Student: The target is a bacterial YokE-like PH domain-containing protein: MNEQKLEKQRQNLVERGVLSPDEKLYGSSTINYTEKLVGRIETWNQGGVAIFTDRQVILTKGFSCEYIHIPYSCIKELGKCNQGFFPIGMVITYENRESGEIVTEKISLGKRKKWLQIISEKTGL

The starting nanobody, numbered sequentially along its chain, is: QVQLQESGGGLVQPGGSLRLSCIASGRTDGLFLQGWFRQVPGKERTFVSGIEIEDGIPYYVNSVKGRFTISRDRAKNTVYLQMNSLKPEDTAVYYCAAKDFEILKVYWGQGTQVTVSS

Structure prediction before any mutation:
């Protein structure tokens, strides 16, 4: 995504209240939420989008209008996983701000190395 | 802006089939997900099926697996829901939905009635 499209995305997200006006958007990626494979897979529920900023990772799920805000300070563990035989999955364990619950999300995404590096730098993990 | 137009609803007997269509128009280049929800009066819309636009990966709620098939015609910007072995509990208004990647907005059609009754 070029710089012009990235800034347009940032401005739209700010307008909708998803990002703060001074929040820097690094990028976004389509993702798939994946259950553990048992034989042939068709059990993951929906796609979504991950949004990476200077302050947080934001996840969406399917057609939901809810945004899961995960500040880097709330991320407790970060790891890799496979989707079947493919090493494209990321595991994020974080504390949900609203409930205090520890949540683990397992997602697959493109450019996994780039996004893992960004999160690792922000969290020290 | 994205506009969605459904068609293909109607009245059918149990065990019958219908094919729903949803044509997307406008700024469709940012859409990454399209699909179908359904709504029974007095209840919230519920997910039925979806398809990833780029990879064609389909999703289904368990109650329709094996009976419904979602597909996409890229050339026509159209998503289809083939509904086979229809049951009375499939009676609902079916809404087409599409989600934009860049601003994460969900667009909805106006709905099409599907009635499964003897």
């Amino acid at each position: 995504m070029n710089e012009q499209k990235l800034e347009k995305q940032r401005q739209n997200l700010v307008e909708r209240g998803v990002l703060s006006p001074d929040e820097k958007l690094y990028g976004s990626s389509t993702i798939n939420y994946t259950e553990k494979l048992v034989g042939r897979i068709e059990t993951w529920n929906q796609g979504g989008v991950a949004i990476f900023t200077d302050r947080q990772v934001i996840l969406t799920k399917g057609f939901s209008c809810e945004y899961i805000h995960i500040p880097y300070s709330c991320i407790k563990e970060l790891g890799k996983c496979n989707q079947g035989f493919f090493p494209i999955g990321m595991v994020i364990t974080y504390e949900n701000r609203e409930s205090g619950e520890i949540v683990t999300e397992k997602i697959s995404l493109g450019k996994r190395k780039k996004w893992l590096q960004i999160i690792s730098e922000k969290t020290g993990l | 802006q994205v506009q969605l137009q459904e068609s293909g609803g109607g009245l059918v007997q149990p065990g019958g089939s219908l094919r729903l269509s949803c044509i997307a128009s406008g700024r469709t280049d940012g859409l990454f997900l399209q699909g179908w929800f359904r709504q029974v009066p007095g209840k919230e819309r519920t997910f039925v099926s979806g398809i990833e636009i780029e990879d064609g990966i389909p999703y289904y709620v368990n109650s329709v697996k094996g009976r419904f098939t979602i597909s996409r015609d890229r050339a026509k910007n159209t998503v289809y829901l083939q509904m086979n072995s229809l049951k009375p509990e499939d009676t609902a208004v079916y809404y087409c939905a599409a989600k934009d990647f860049e601003i994460l907005k969900v667009y909805w059609g106006q709905g099409t009635q599907v009635t499964v009754s003897s």

Tutor: Every structure and outcome here is a computed prediction, with nothing measured in a lab.

Student: The first step makes two mutations in the binder's CDR1, F32S and Q34F. F32 rests against target T30, G48 and V49, while Q34 grazes target F63. Would you expect the pair to destabilise the complex?

Tutor: Yes, the complex is likely destabilised, and no reliable binding pose emerges. Serine probably cannot cover the patch that the F32 ring does, though either mutation could be responsible. The starting design remains the current lead.

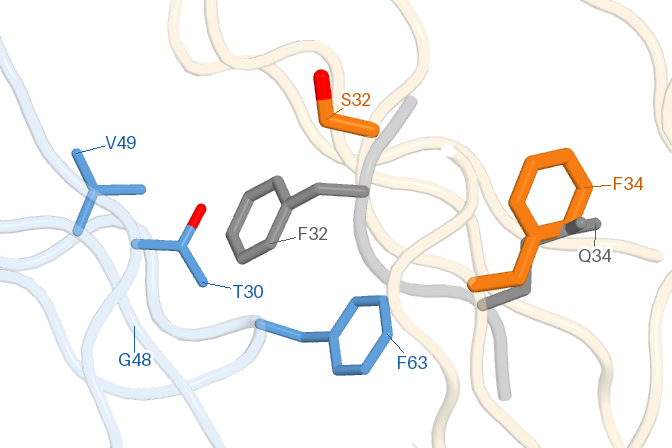
F32S and Q34F near target T30, G48, V49 and F63, with old side chains gray, new ones orange and target residues blue. These views use one predicted model apiece and draw its polar contacts as dashes; the description keeps to bonds found in a majority of the models.

Student: Y59 in CDR2 lies against target N45 and Q46 and hydrogen-bonds to target N32 and the G47 backbone. V106 in CDR3 touches target F63. Does Y59I with V106P weaken or strengthen binding?

Tutor: It weakens predicted binding, leaving the pose uncertain, so both are dropped. Isoleucine lacks tyrosine's hydrogen-bonding hydroxyl, and proline may distort CDR3, but their effects cannot be separated.

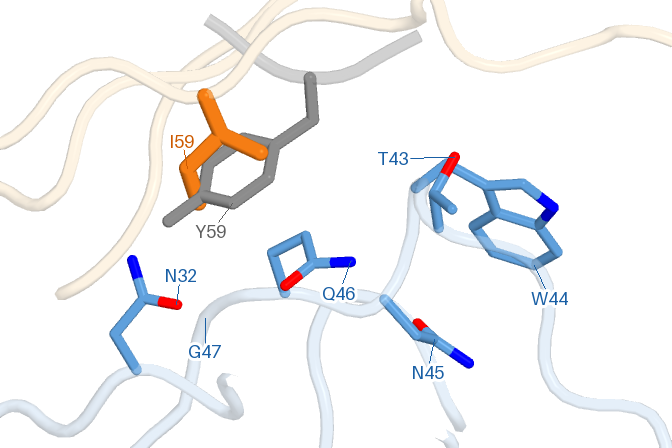
Y59I beside target N32, N45, Q46 and G47.

Student: K99 in CDR3 contacts target F63 and hydrogen-bonds to the backbone of target G62 and S64. Suppose K99R were present. Would this be a poorer binder?

Tutor: No, it is predicted to be a better one, and becomes the current lead. Arginine keeps the same partners, while binder F101 loses its contact with target M1 and its backbone bond to target Q9. The contacts don't explain the gain, though arginine's broad guanidinium group may meet the backbone oxygens at better angles.

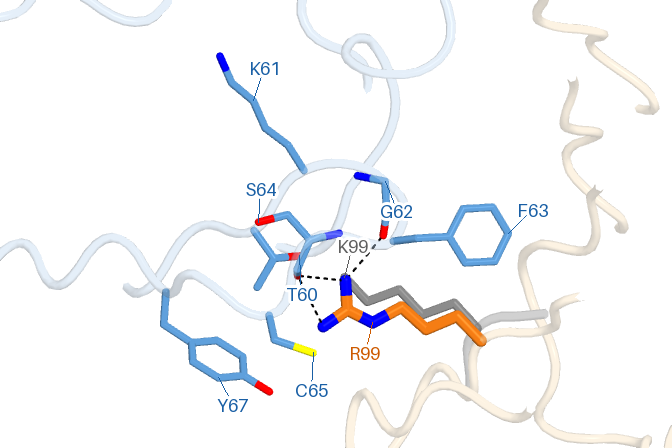
K99R beside target G62, F63 and S64.

Student: Binder Q34 only brushes target F63. Is Q34D a gain-of-affinity mutation?

Tutor: No, it sharply reduces predicted affinity, and the binder cannot be placed reliably. A negative charge may be costly to bury beside that nonpolar ring. Q34 stays.

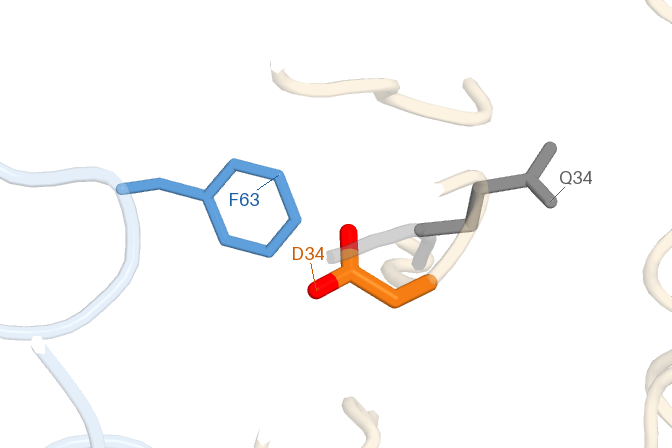
Q34D laid onto the earlier pose, beside target F63.

Student: L33 in CDR1 sits against target G62 and F63. With L33W, does the binder become less sticky toward the target?

Tutor: Yes, it is predicted to be far less sticky, with no dependable pose. Tryptophan is probably too bulky for the space beside this target loop, so leucine stays.

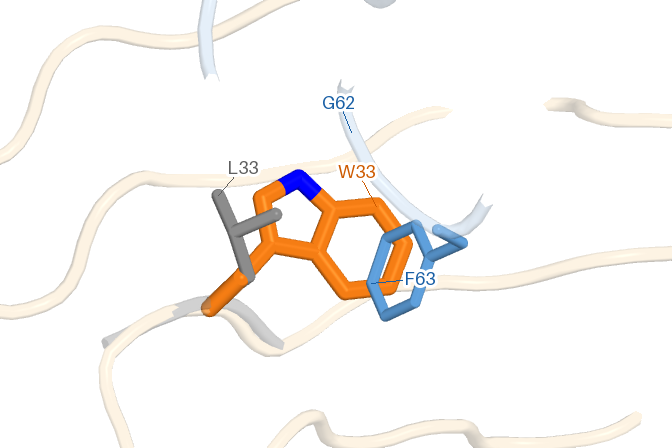
L33W laid onto the earlier pose, beside target G62 and F63.

Student: E102 in CDR3 forms a salt bridge with target K5, and its backbone hydrogen-bonds to target Q9. Would you expect E102V to destabilise the complex?

Tutor: No, stability likely stays about the same. Valine keeps the backbone bond and leans on target Q9, perhaps offsetting the lost salt bridge. Binder K105 also loses contact with target R16. The current lead keeps E102.

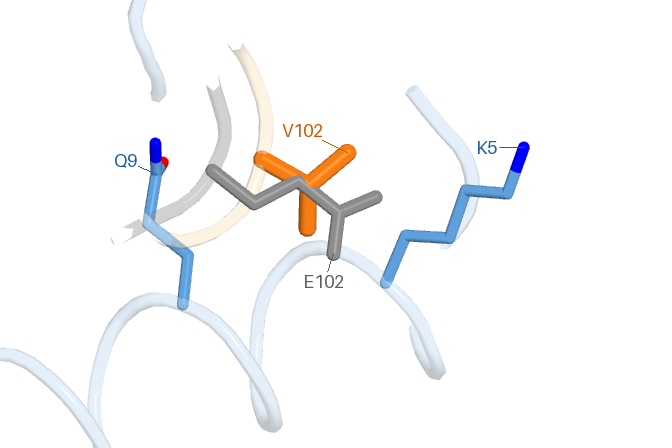
E102V beside target K5 and Q9.

Student: L104 in CDR3 nestles against target V49 and Y67. Does L104K weaken or strengthen binding?

Tutor: It greatly weakens modelled binding and is discarded. The pose is unresolved, but lysine would bring a charge onto a hydrophobic patch that probably cannot compensate it for shedding water.

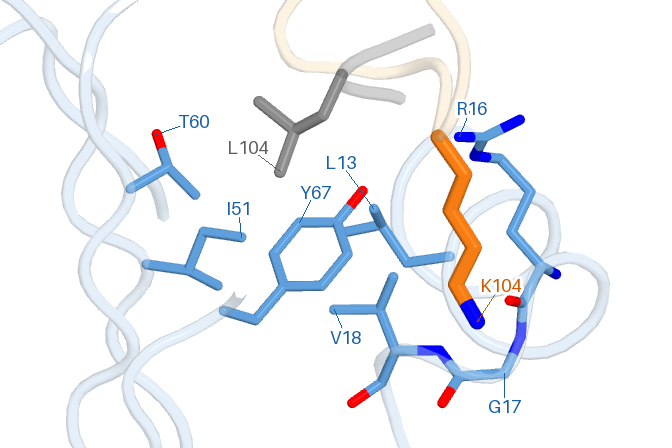
L104K laid onto the earlier pose, near target L13, R16, I51 and Y67.

Student: F101 in CDR3 lies across target strand residues S28, S29, T30 and V49. Suppose F101M were present. Would the binder be poorer?

Tutor: Yes, much poorer in the prediction, which settles on no clear pose. Methionine is hydrophobic too, but a flexible chain probably cannot replace a flat ring against these strands. F101 stays.

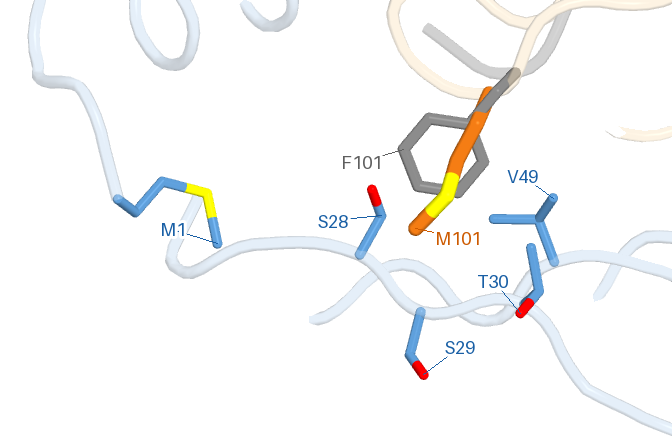
F101M beside target M1, S28, S29, T30 and V49.

Student: The next step changes that same ring with F101L and adds A98L, at a CDR3 position that just reaches target F63. Does the pair gain affinity?

Tutor: No, computed affinity falls steeply, with no trustworthy pose, and neither is kept. Losing the ring could be enough, as F101M suggests, but a larger residue at binder position 98 may also cause crowding.

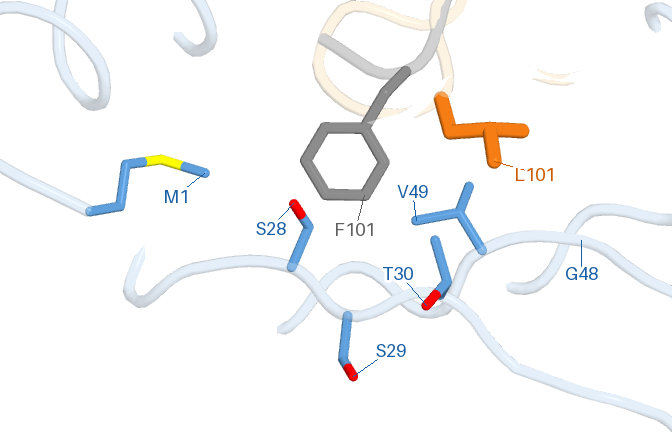
F101L beside target S28, S29, T30 and V49.

Student: I103 in CDR3 touches target helix residues N12 and R16, and its backbone hydrogen-bonds to that arginine. With I103R, does the binder become less sticky?

Tutor: Yes, it is expected to be much less sticky, and its placement is uncertain. A long, positive side chain may crowd the helix or repel target R16. The current lead is unchanged.

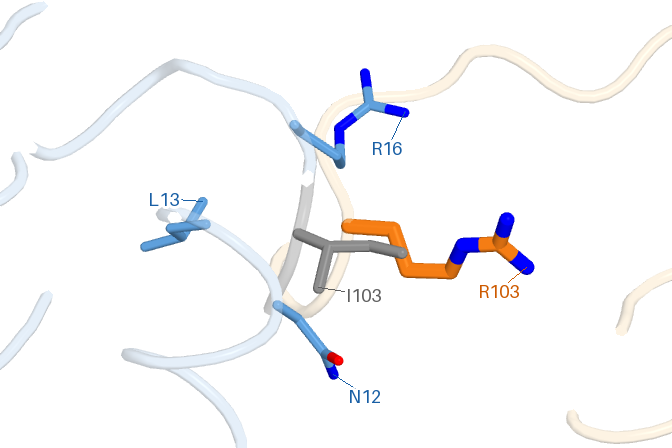
I103R laid onto the earlier pose, beside target N12, L13 and R16.

Student: G35 in CDR1 makes only glancing contact with target F63. Would you expect G35T to destabilise the complex?

Tutor: Yes, it is likely strongly destabilised, with no convincing pose. Having no side chain, glycine may leave room for the target's ring that threonine would take up. G35 stays.

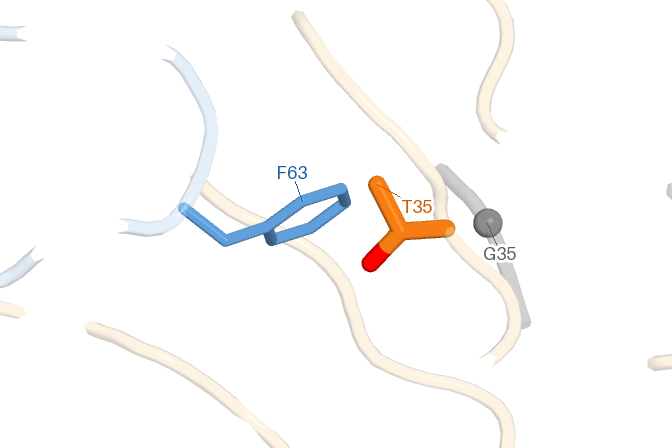
G35T laid onto the earlier pose, beside target F63.

Student: Binder F32 covers target T30, G48 and V49. Does F32W weaken or strengthen binding?

Tutor: Neither; predicted binding is about steady. Tryptophan keeps those contacts and reaches target G47, while binder R99 gains a hydrogen bond to target Y67. Either aromatic ring seems adequate here, and the current lead retains phenylalanine.

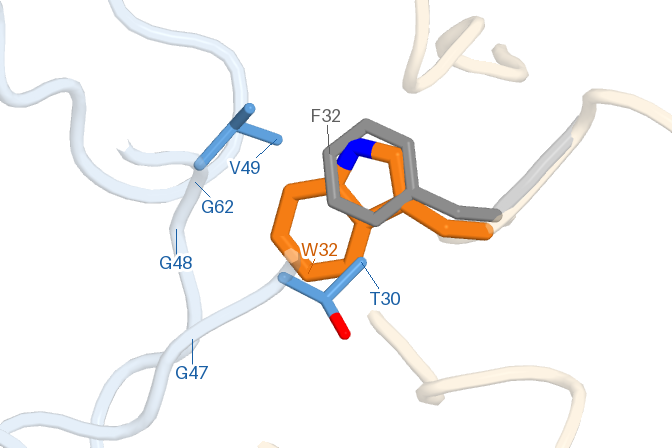
F32W beside target T30, G47, G48 and V49.

Student: Binder V106 rests on target F63. Suppose V106W were present. Would that make a poorer binder?

Tutor: Yes, a far poorer one is predicted, without a reliable pose. Several binder side chains already surround target F63, so tryptophan probably overfills the pocket. Valine stays.

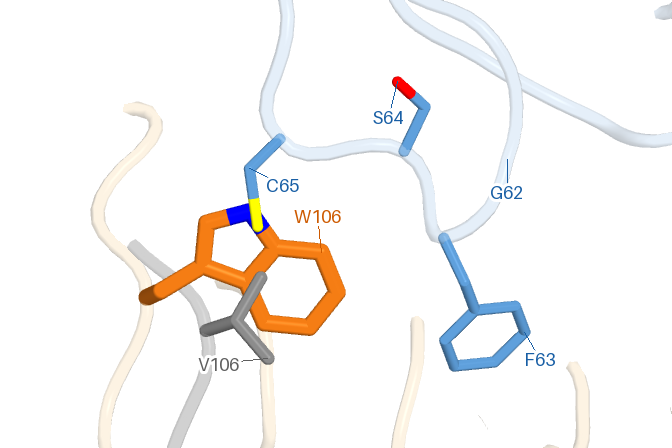
V106W beside target G62, F63, S64 and C65.

Student: Binder F101 spans target S28, S29, T30 and V49. Is F101W a gain-of-affinity mutation?

Tutor: No, predicted affinity drops greatly and the pose becomes unclear, so it is discarded. Being aromatic is apparently not enough. Together with the methionine result, this suggests that the site fits phenylalanine's particular size and shape.

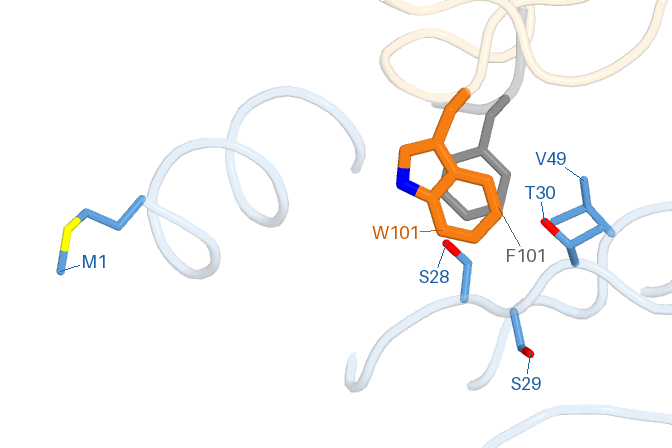
F101W beside target M1, S28, S29, T30 and V49.

Student: Binder I103 contacts target N12 and R16, with a backbone bond to the latter. With I103T, does the binder become less sticky?

Tutor: No, it is predicted to be stickier, and I103T joins K99R in the current lead. Threonine keeps only the contact with target N12, and binder E102 loses its backbone bond to target Q9. However, binder E52 gains a hydrogen bond to target N32, and binder L104 meets target L13. A small, uncharged residue may let the binder settle differently, as arginine presumably cannot.

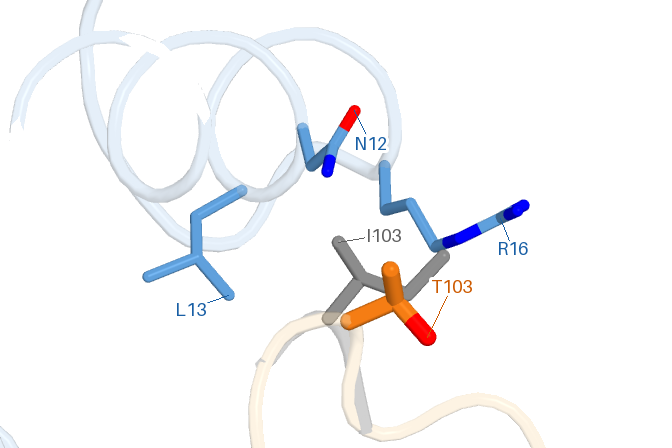
I103T beside target N12, L13 and R16.

Student: Binder E102 now only skims target K5, Q9 and L13. Would you expect E102K to destabilise the complex?

Tutor: Yes, it is likely destabilised by a large margin, so the mutation is dropped. Lysine touches target Q9 and bonds to it through the backbone, while binder Y59 and L104 gain contacts with target W44 and I51 respectively. Those additions don't explain the loss; repulsion from target K5 and K8 might.

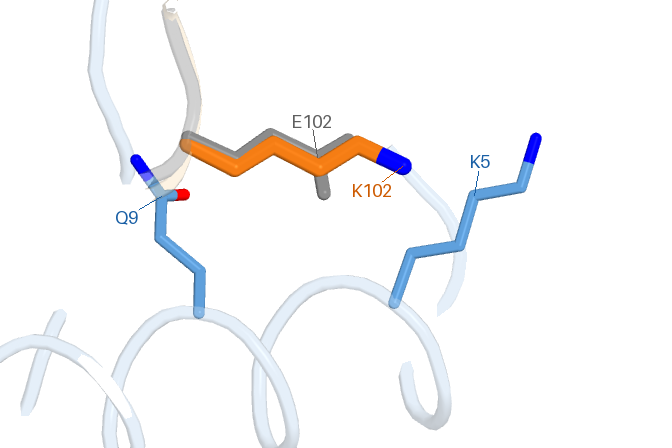
E102K beside target K5 and Q9.

Student: Binder L33 lies against target G62 and F63. Does L33I weaken or strengthen binding?

Tutor: It weakens predicted binding greatly, so leucine stays. Isoleucine touches the same residues, leaving no explanation in the contacts. Branching closer to the backbone may spoil a close fit, which would agree with tryptophan also faring badly here.

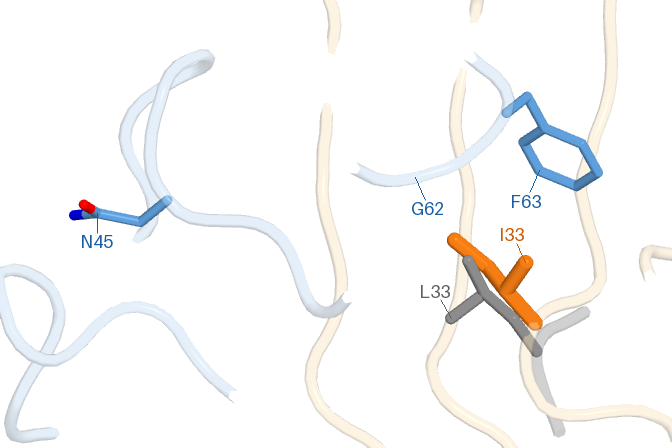
L33I beside target N45, G62 and F63.

Student: E52 in CDR2 hydrogen-bonds to target N32, and binder E102 lightly touches target K5, Q9 and L13. Suppose E52M and E102V were both present. Would the binder be poorer?

Tutor: No, it is predicted to be far better, and both are kept. M52 rests on target G47, while binder D55 takes over bonding to target N32. V102 lies against target K5, K8 and Q9, with a backbone bond to Q9. Binder F101 regains its contact with target M1 and its backbone bond to target Q9.

Replacing two charges with nonpolar groups may make these surfaces easier to bury. E102V alone is neutral in the earlier step, but that design lacks I103T, so neither mutation can take sole credit.

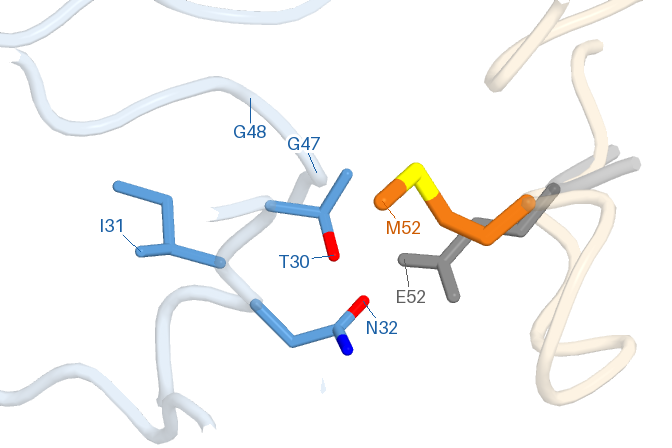
E52M beside target T30, N32, G47 and G48.

Student: Which design is best overall?

Tutor: The one carrying E52M, K99R, E102V and I103T, which has a confidently modelled interface and is predicted to bind far better than the start: QVQLQESGGGLVQPGGSLRLSCIASGRTDGLFLQGWFRQVPGKERTFVSGIMIEDGIPYYVNSVKGRFTISRDRAKNTVYLQMNSLKPEDTAVYYCAARDFVTLKVYWGQGTQVTVSS

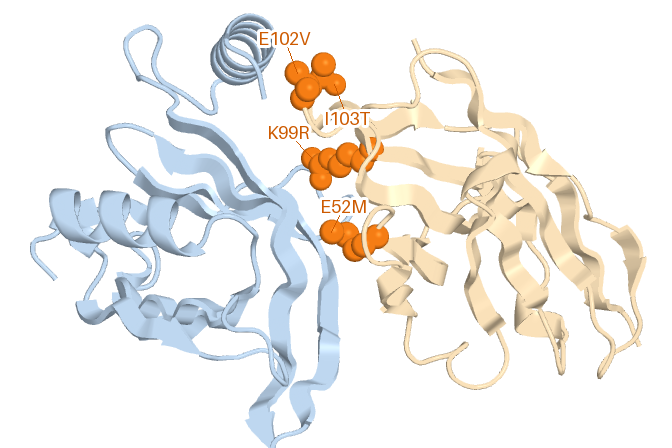
The whole final complex, with the target pale blue, the binder pale orange and side chains that differ from the start as orange spheres.

Student: What does this target want from a binder?

Tutor: The predictions favor a snug hydrophobic pocket around target F63, built from binder L33, F37, F47, A97 and V106, with R99 bonding to the neighboring target backbone. On the target's strands, they favor phenylalanine at binder position 101, phenylalanine or tryptophan at 32, and nonpolar leucine at 104. Binder Y59 supplies hydrogen bonds there, though no step tests it alone. Along the target's helix, they favor small, uncharged threonine at binder position 103, and valine at 102 when paired with methionine at 52 over the strands.

They disfavor positive charge at binder positions 102 to 104, aspartate at 34, and added bulk at 33, 35 or 106. Even conservative swaps at binder positions 33 and 101 carry a large predicted cost, so shape appears to matter as much as hydrophobicity.